Substitutions in a minibinder against an Emticicia monooxygenase

The target is the antibiotic biosynthesis monooxygenase from Emticicia, or possibly one domain of it.

Target sequence: MKIFLLLTGLLCFQQLAFSQNKVLEIVTIEIKEGTNKDFEDAITKAKAVISKAKGFISYEAKHCIEQENKYVFLIYWESVEAHMKGFRESDLYKEYRSFLAPFFKTPPVVQHFN

Starting binder sequence: VAALGLSDEMFDFMFDIFYDFQEEKAKERGKSSLSDEDYDELFELIKKNLGLDDDKAEKVIKFLRGIAEL

The predicted pose of the binder on its target:
């Protein structure tokens, strides 16, 4: 019992430590009406591009249940600098934004969390 | 579907203007990021090339500033 609880506690600590060592980028997006299917196809292409970036960890896109034209991206990076200085100044970024930007109804909101 | 009150053609042309402008600044300075003075210059290009008044051109610039944060 005691040894099992210690091992479980260690695994939980490792998960928290890993989560705290990386940066979460959240992108809030509103798209043009009637473009959801095409936008979701564009997300697939954009994900393939950003996945090649130095310091990229993972990418999820979620569709808002309550607001048909609202999406969020949850993107993990090794650091803020990997996104803001590395990726944004790369040719990968130019391709990434070209897939997504045509769909935006309003400016995206980009925030970083640790 | 059009955004910013622009036709789809004008919306696409807006991005062509913006991306070409960023590329030109990157060649000059080695960085694609734009200063406030750069956006003032871009405002005049947007007005001229899209035939927009000040109010609409200002909304376009605010939109493009947000795109630059992506």
């Amino acid at each position: 019992m005691k040894i099992f609880l210690l091992l479980t506690g260690l695994l939980c600590f490792q998960q928290l430590a890993f989560s705290q060592n990386k940066v979460l980028e959240i992108v809030t997006i509103e798209i043009k009406e009637g473009t959801n299917k095409d936008f979701e196809d564009a997300i697939t292409k954009a994900k393939a591009v950003i996945s090649k970036a130095k310091g990229f960890i993972s990418y999820e896109a979620k569709h808002c249940i309550e607001q048909e034209n609202k999406y969020v991206f949850l993107i993990y990076w090794e650091s803020v600098e990997a996104h803001m200085k590395g990726f944004r100044e790369s040719d990968l970024y130019k391709e990434y934004r070209s897939f997504l930007a045509p769909f935006f109804k309003t400016p995206p909101v980009v925030q970083h969390f640790n | 579907v059009a955004a910013l009150g622009l036709s789809d053609e004008m919306f696409d042309f807006m991005f062509d203007i913006f991306y070409d402008f960023q590329e030109e600044k990157a060649k000059e300075r080695g960085k694609s990021s734009l200063s406030d003075e750069d956006y003032d210059e871009l405002f005049e290009l947007i007005k001229k090339n899209l035939g927009l008044d000040d109010d609409k051109a200002e909304k376009v610039i605010k939109f493009l500033r947000g795109i630059a944060e992506l």

Every structure and binding effect described here is predicted by computation rather than measured.

The first design is A3D+E69M. The binder's Ala3, in a loop, rests against target Lys105, while Glu69, in helix 3, forms a salt bridge and a backbone hydrogen bond with target Arg88 and touches Val110. Predicted binding is essentially unchanged, so the starting binder remains the parent sequence. Asp3 finds no stable partner, whereas Met69 keeps the backbone bond and lies against Arg88 and Val110. The salt bridge may be dispensable, or offset by new backbone bonds elsewhere.

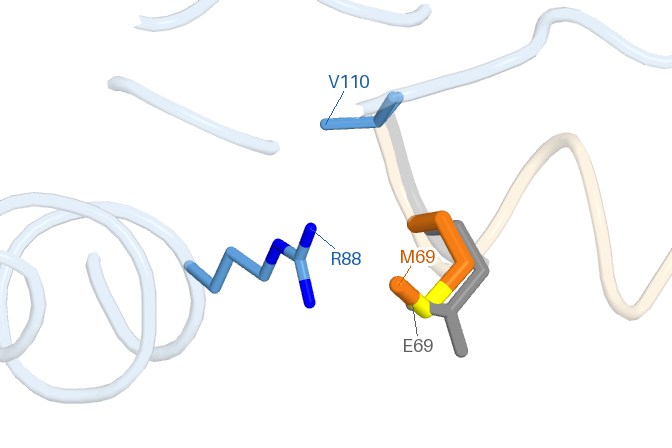
E69M is shown with target Arg88 and Val110, with the old side chain in gray, the new one in orange and target residues in blue. Dashes in these pictures mark polar contacts in a single prediction; the text counts only contacts that most of the models share.

F15Y+F63M+E69P alters binder Phe15, which meets target Ala101 from helix 1, Phe63, which lies on target Phe104, Thr106 and Pro107 from helix 3, and Glu69, the partner of Arg88. This design is expected to be a much weaker binder, and it has no reliable pose. Proline could distort the backbone that bonds to Arg88, but the added hydroxyl at 15 or the missing ring at 63 could also be responsible.

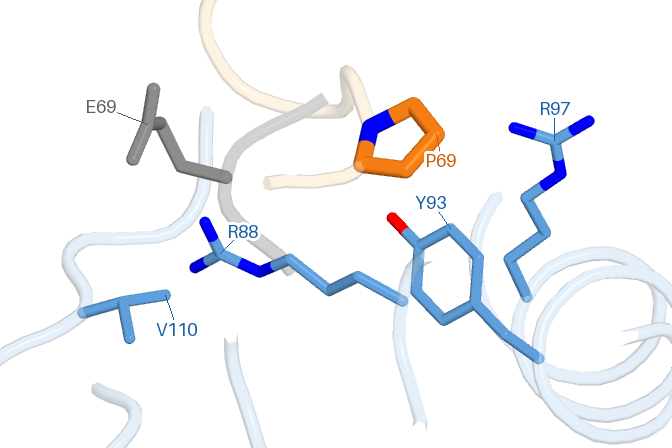
E69P is overlaid on the parent's pose, near target Arg88, Tyr93, Arg97 and Val110.

In A3V+F11Q, the binder gives up Ala3, next to target Lys105, and Phe11, whose ring reaches from helix 1 to target Lys32 and Pro102. The score is about level with that of the parent sequence, which stays. Val3 only grazes Lys105, and Gln11 only grazes Lys32. Losing this packing at so little cost suggests that the ring at 11 is not essential.

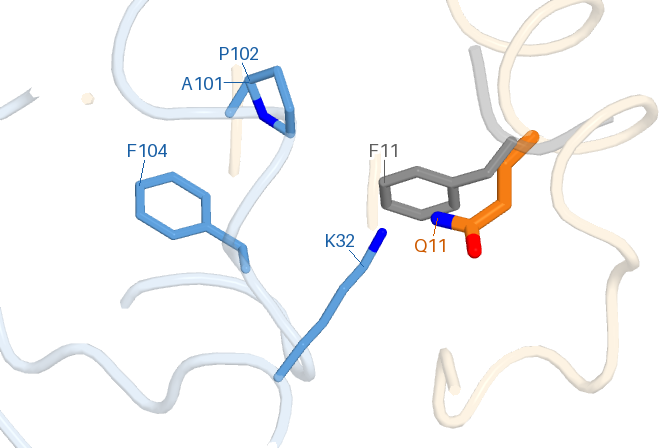
F11Q is shown with target Lys32, Ala101, Pro102 and Phe104.

D8E+F11H changes the same Phe11 along with binder Asp8, which is in marginal contact with target Lys32. The pair is predicted to diminish binding sharply, and no dependable complex emerges. The earlier contacts do not explain this, since glutamate keeps the charge at 8 and polar glutamine was tolerated at 11.

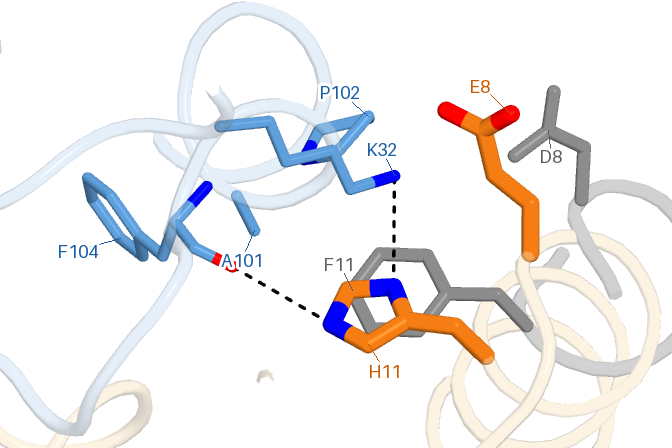
F11H and D8E are shown near target Lys32, Ala101, Pro102 and Phe104.

F15W+Q22R replaces two residues in the binder's helix 1: Phe15, against target Ala101, and Gln22, hydrogen-bonded to target Arg97. The substitutions are expected to hurt badly, leaving the binder's placement uncertain. Tryptophan may be too bulky for the spot beside Ala101, and an arginine at 22 would probably face the like charge of Arg97.

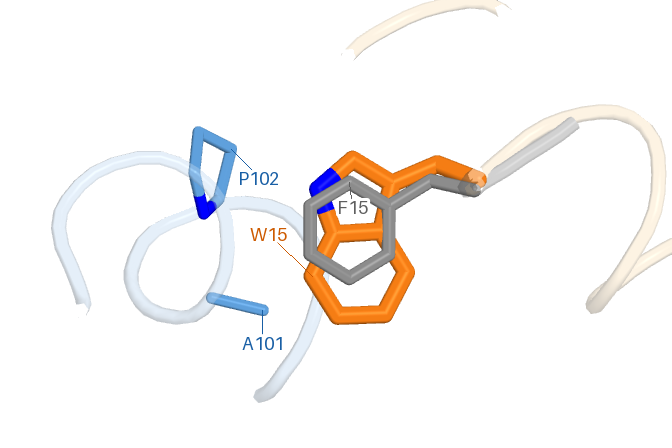
F15W is overlaid on the parent's pose, beside target Ala101 and Pro102.

With Q22L+F63P, the binder loses Gln22, the partner of target Arg97, and Phe63, which covers target Phe104, Thr106 and Pro107. The result is far inferior by the score and has no trustworthy pose. Leucine's side chain cannot accept a hydrogen bond from arginine, and proline both removes the aromatic ring and tends to break a helix. Either might suffice.

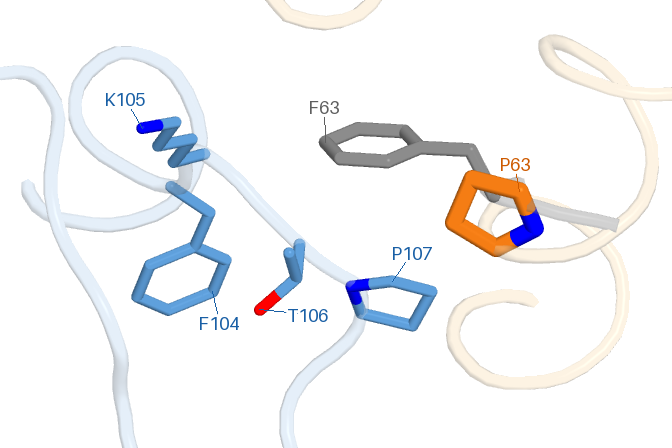
F63P is overlaid on the parent's pose, near target Phe104, Lys105, Thr106 and Pro107.

F15L+Q22E returns to binder Phe15 and Gln22, which contact target Ala101 and Arg97 respectively. This combination is predicted to boost binding greatly and becomes the parent sequence. Leu15 touches both Ala101 and Pro102, and Glu22 forms a salt bridge with Arg97. Elsewhere, binder Asp8 pairs with target Lys32, Phe63 reaches Lys105, and Ile67 meets Arg97. Leucine plausibly fits the small nonpolar patch better than a ring does, while glutamate complements arginine's charge, though their contributions cannot be separated.

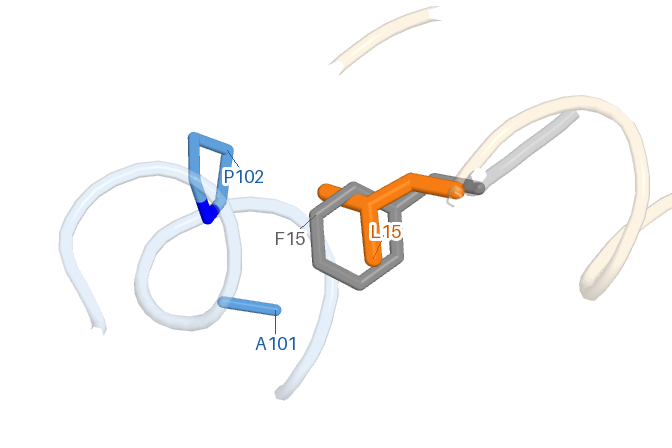
F15L is shown with target Ala101 and Pro102.

D12Y+S32E involves two light contacts: binder Asp12, in helix 1, brushes target Pro102, and binder Ser32, in a loop, now only skims target Glu89 and Lys94. A weaker binder is expected, so the parent sequence stands. Tyr12 does settle on Pro102, and binder Lys31 gains contacts with target Glu89 and Asp91, but the bridge from Asp8 to target Lys32 disappears. That loss may matter, as may placing Glu32 beside the similarly charged Glu89.

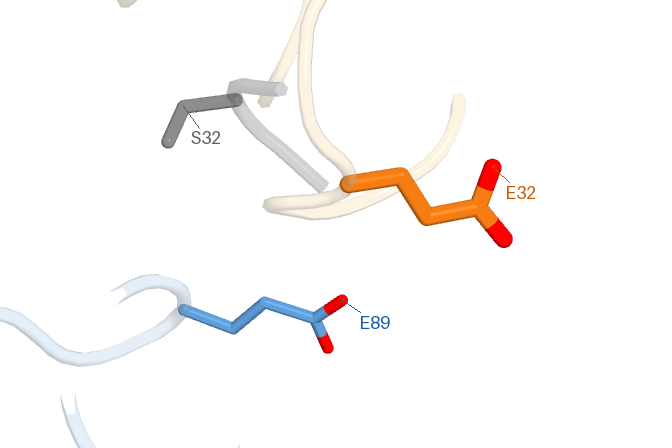
S32E is shown beside target Glu89, with the old binder overlaid on the new pose.

S33P+F63W changes binder Ser33, a loop residue at the fringe of target Glu89, and Phe63, which spans target Phe104 through Pro107. Together they are expected to hurt considerably. Trp63 retains most of the packing and hydrogen-bonds to the backbone of Lys105, while Pro33 stays marginal. Binder Lys31 again engages Glu89 and Asp91, and Asp8 loses its bridge. The larger ring or stiffer loop may shift the binder enough to outweigh the new bonds.

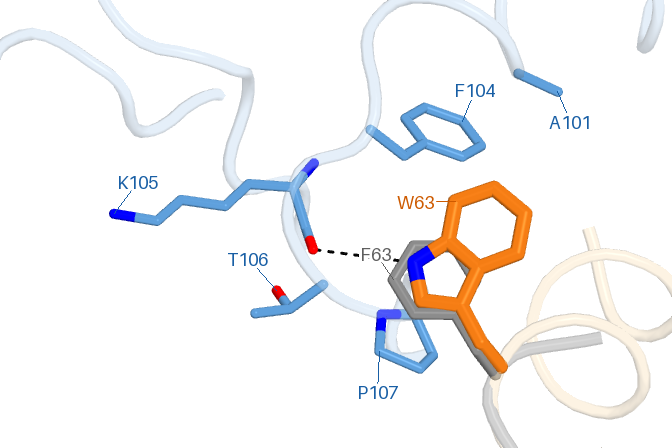
F63W is shown with target Ala101, Phe104, Lys105, Thr106 and Pro107.

In L15A+S32T, the residues replaced are binder Leu15, on target Ala101 and Pro102, and binder Ser32, lightly touching target Glu89 and Lys94. Predicted binding diminishes steeply, and the complex cannot be modelled with confidence. Alanine is probably too short to cover leucine's patch, although threonine's branched side chain might also disturb the loop.

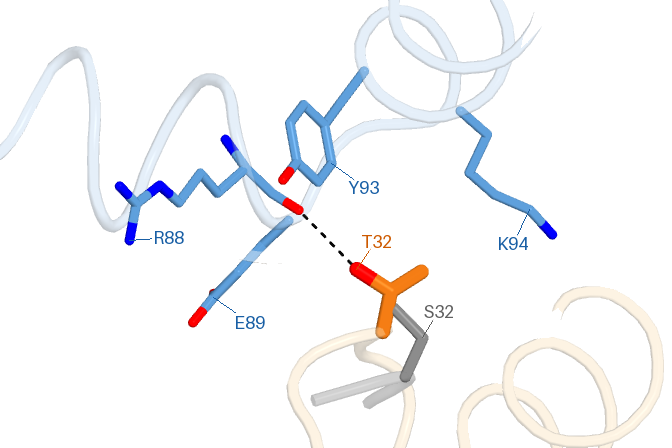
S32T is shown near target Arg88, Glu89, Tyr93 and Lys94.

F11Y+E69Y puts tyrosine in place of binder Phe11, which contacts target Lys32 and Pro102, and Glu69, which has a backbone bond to target Arg88. The design is inferior by the score. Tyr11 preserves the packing and adds hydrogen bonds to the backbone of Ala101 and Phe104. Tyr69 lies against target Met84 and Val110 but lacks the bond to Arg88, a plausible cause because the tolerated methionine kept it.

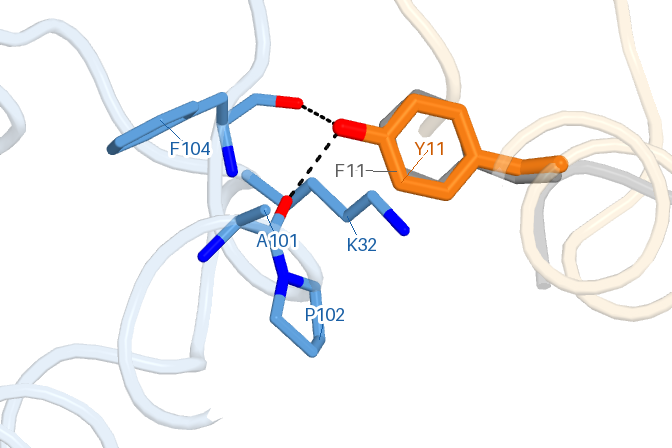
F11Y is shown with target Lys32, Ala101, Pro102 and Phe104.

E22D+S33D replaces binder Glu22, salt-bridged to target Arg97, and Ser33, which makes only faint contact with target Glu89. These substitutions are predicted to diminish binding. Asp22 still pairs with Arg97 and Asp33 gains a bridge to target Arg88, but binder Ile67 loses touch with Arg97. The shorter acid may hold that arginine less favorably, or Asp33 may sit uneasily near Glu89. An extra salt bridge is no guarantee of improvement.

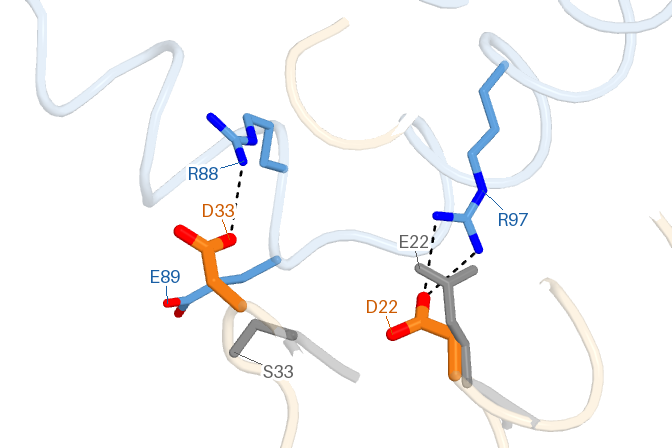
E22D and S33D are shown with target Arg88, Glu89 and Arg97.

D12P+L70A alters binder Asp12, at the edge of target Pro102, and the terminal Leu70, which nestles among target Tyr96, Arg97, Leu100, Phe104 and Pro108 and makes a backbone hydrogen bond with His83. The expected result is a far weaker binder, without a credible pose. Alanine would leave much of that largely hydrophobic pocket empty, though proline within helix 1 could be damaging in itself.

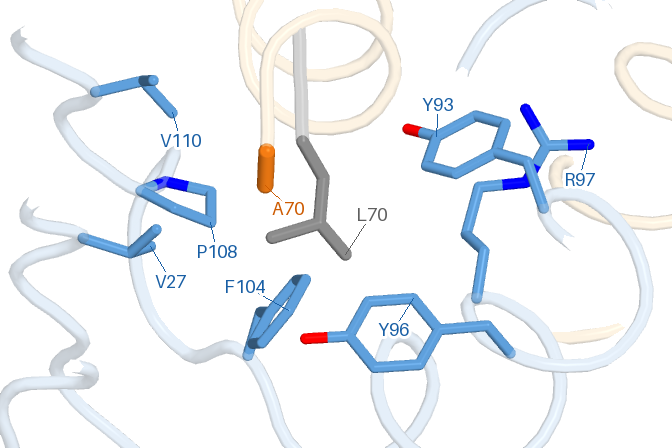
L70A is shown among target Val27, Tyr93, Tyr96, Arg97, Phe104, Pro108 and Val110.

A2F+A26K changes binder Ala2, in the opening loop, and Ala26, in helix 1, neither of which has a lasting contact with the target. The pair is expected to help, and both substitutions enter the parent sequence. Lys26 hydrogen-bonds to the backbone of target Glu89, while Phe2 has no consistent partner and binder Ile67 moves off Arg97. Lysine's long reach to an acidic part of the target is the more visible explanation, but it is not tested alone.

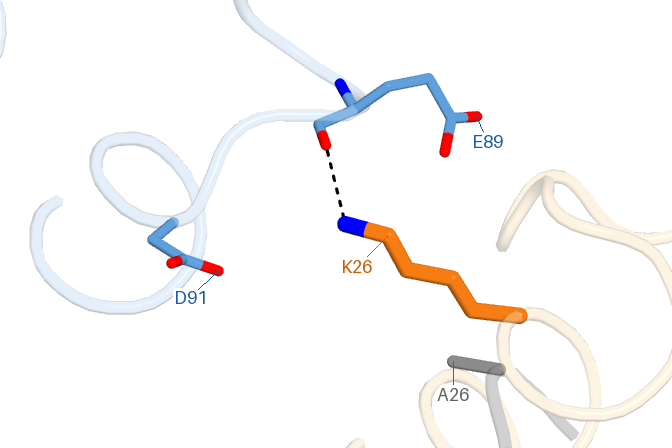
A26K is shown with target Glu89 and Asp91.

A3V+E69D revisits binder Ala3, against target Lys105, and Glu69, which here has its salt bridge and backbone bond to target Arg88 and touches Val110. The substitutions are expected to make little difference and are not kept. Val3 has no persistent contact, and Asp69 drops the salt bridge while keeping the other interactions. This supports the idea that the backbone bond at 69 matters more than the ion pair.

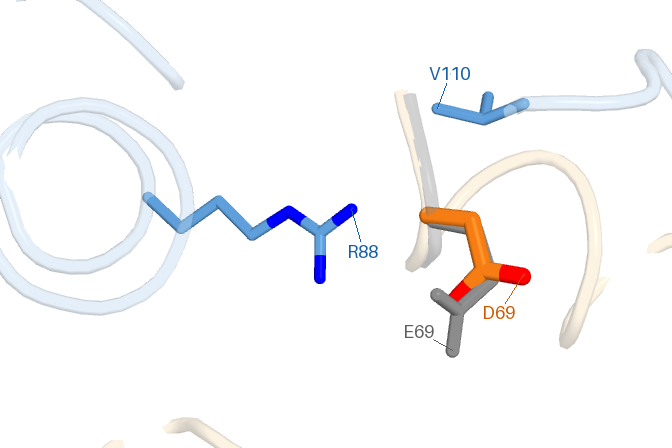
E69D is shown with target Arg88 and Val110.

A68M+E69M replaces neighbors in the binder's helix 3: Ala68, with a backbone bond to target Tyr93, and Glu69, which engages Arg88 and Val110. By the score, this design is markedly inferior. Both backbone bonds survive, but the Arg88 salt bridge goes. Binder Lys26, Ser32 and Ser33 all lose their hydrogen bonds to target Glu89, with Lys26 turning to Asp91. Since Met69 was tolerated in an earlier background, bulk at 68 is the likelier cause, perhaps by displacing the binder's loop.

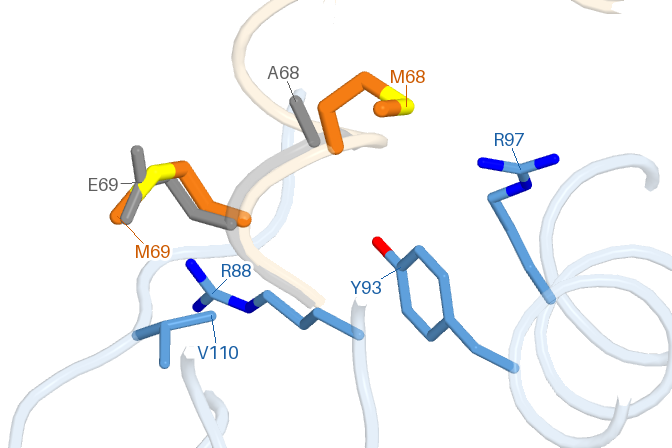
E69M and A68M are shown with target Arg88, Tyr93, Arg97 and Val110.

K59L+K62E+I67V changes three residues of helix 3. Binder Lys59 has no regular target contact, Lys62 grazes target Pro107, and Ile67 rests on target Ala101 and Phe104. The design is expected to be a stronger binder and becomes the parent sequence. Leu59 remains out of contact, Glu62 stays peripheral, and Val67 trades its packing for a backbone bond to target Tyr93. Binder Phe2 now lies on Thr106 and Pro107, while Ala3 and Phe63 leave Lys105 and Leu70 leaves Pro108. The binder may be seated slightly better, but the contacts single out no one substitution.

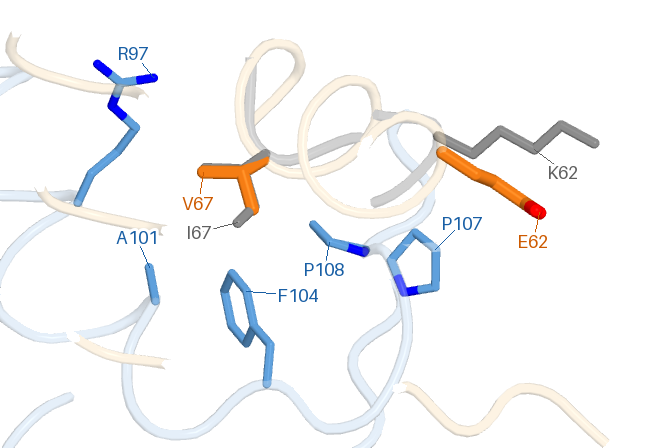
I67V and K62E are shown with target Arg97, Ala101, Phe104, Pro107 and Pro108.

K31H+F43K replaces binder Lys31, a loop residue just within reach of target Glu89, and Phe43, which sits in helix 2 without a stable target contact. Predicted binding hardly moves, and the parent sequence is retained. His31 is as marginal as the lysine, and Lys43 finds no partner. Binder Lys26 gains a salt bridge to Glu89 as Ser33 loses its backbone bond there, changes that may roughly cancel.

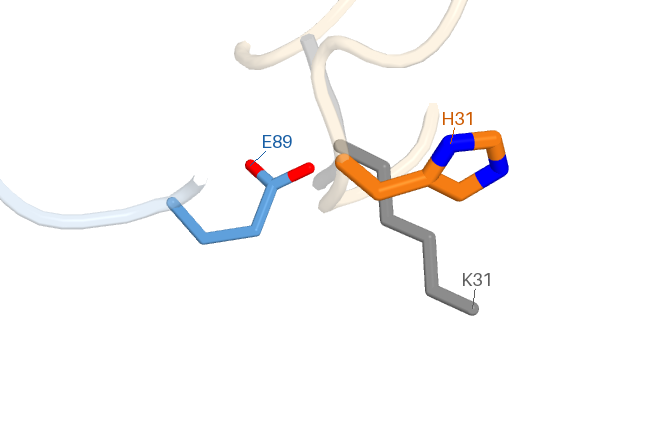
K31H is shown beside target Glu89.

The best design overall carries A2F+F15L+Q22E+A26K+K59L+K62E+I67V. It is expected to be a much stronger binder than the starting sequence, and its interface is modelled with confidence.

Final binder sequence: VFALGLSDEMFDFMLDIFYDFEEEKKKERGKSSLSDEDYDELFELIKKNLGLDDDKAELVIEFLRGVAEL

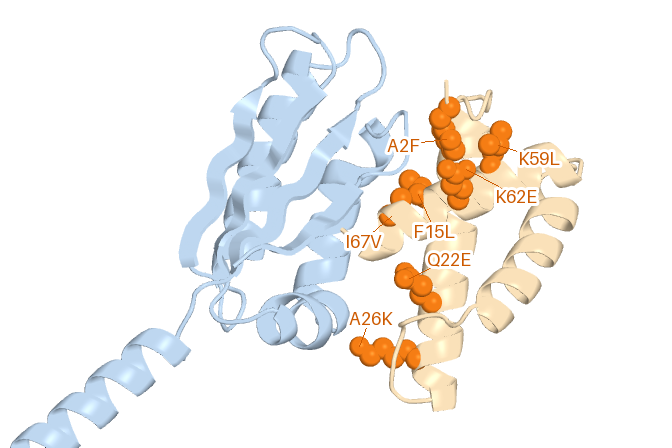
The whole final complex is shown with the target in pale blue, the binder in pale orange and the side chains that differ from the start as orange spheres.

The predictions favor a binder that covers the target's nonpolar surface from Tyr96 to Pro107 with well-sized hydrophobic side chains. These are leucine at binder position 15 against Ala101 and Pro102, phenylalanine at 63 against Phe104, Thr106 and Pro107, and leucine at 70 among Tyr96, Arg97, Leu100 and Phe104. Binder Phe2 and Phe11 add packing at the edges, although the ring at 11 appears replaceable.

Around this patch, the favored design offers acids to the target's basic residues, with Glu22 facing Arg97 and Glu23 facing Lys94, while binder Tyr19 also rests on Arg97. Lys26 and the serines at 32 and 33 hydrogen-bond to target Glu89. The binder's backbone from 67 to 70 bonds to target Tyr93, Arg88 and His83, and the predictions favor small side chains at 67 and 68 while allowing some variety at 69.

They disfavor designs with a bulkier ring or an alanine at 15, a positive or nonpolar residue at 22, any of the tested replacements at 32, 33 or 63, added bulk at 68, a shortened side chain at 70, or proline in the contacting helices. Because substitutions were always made together, each of these preferences is an inference from combinations.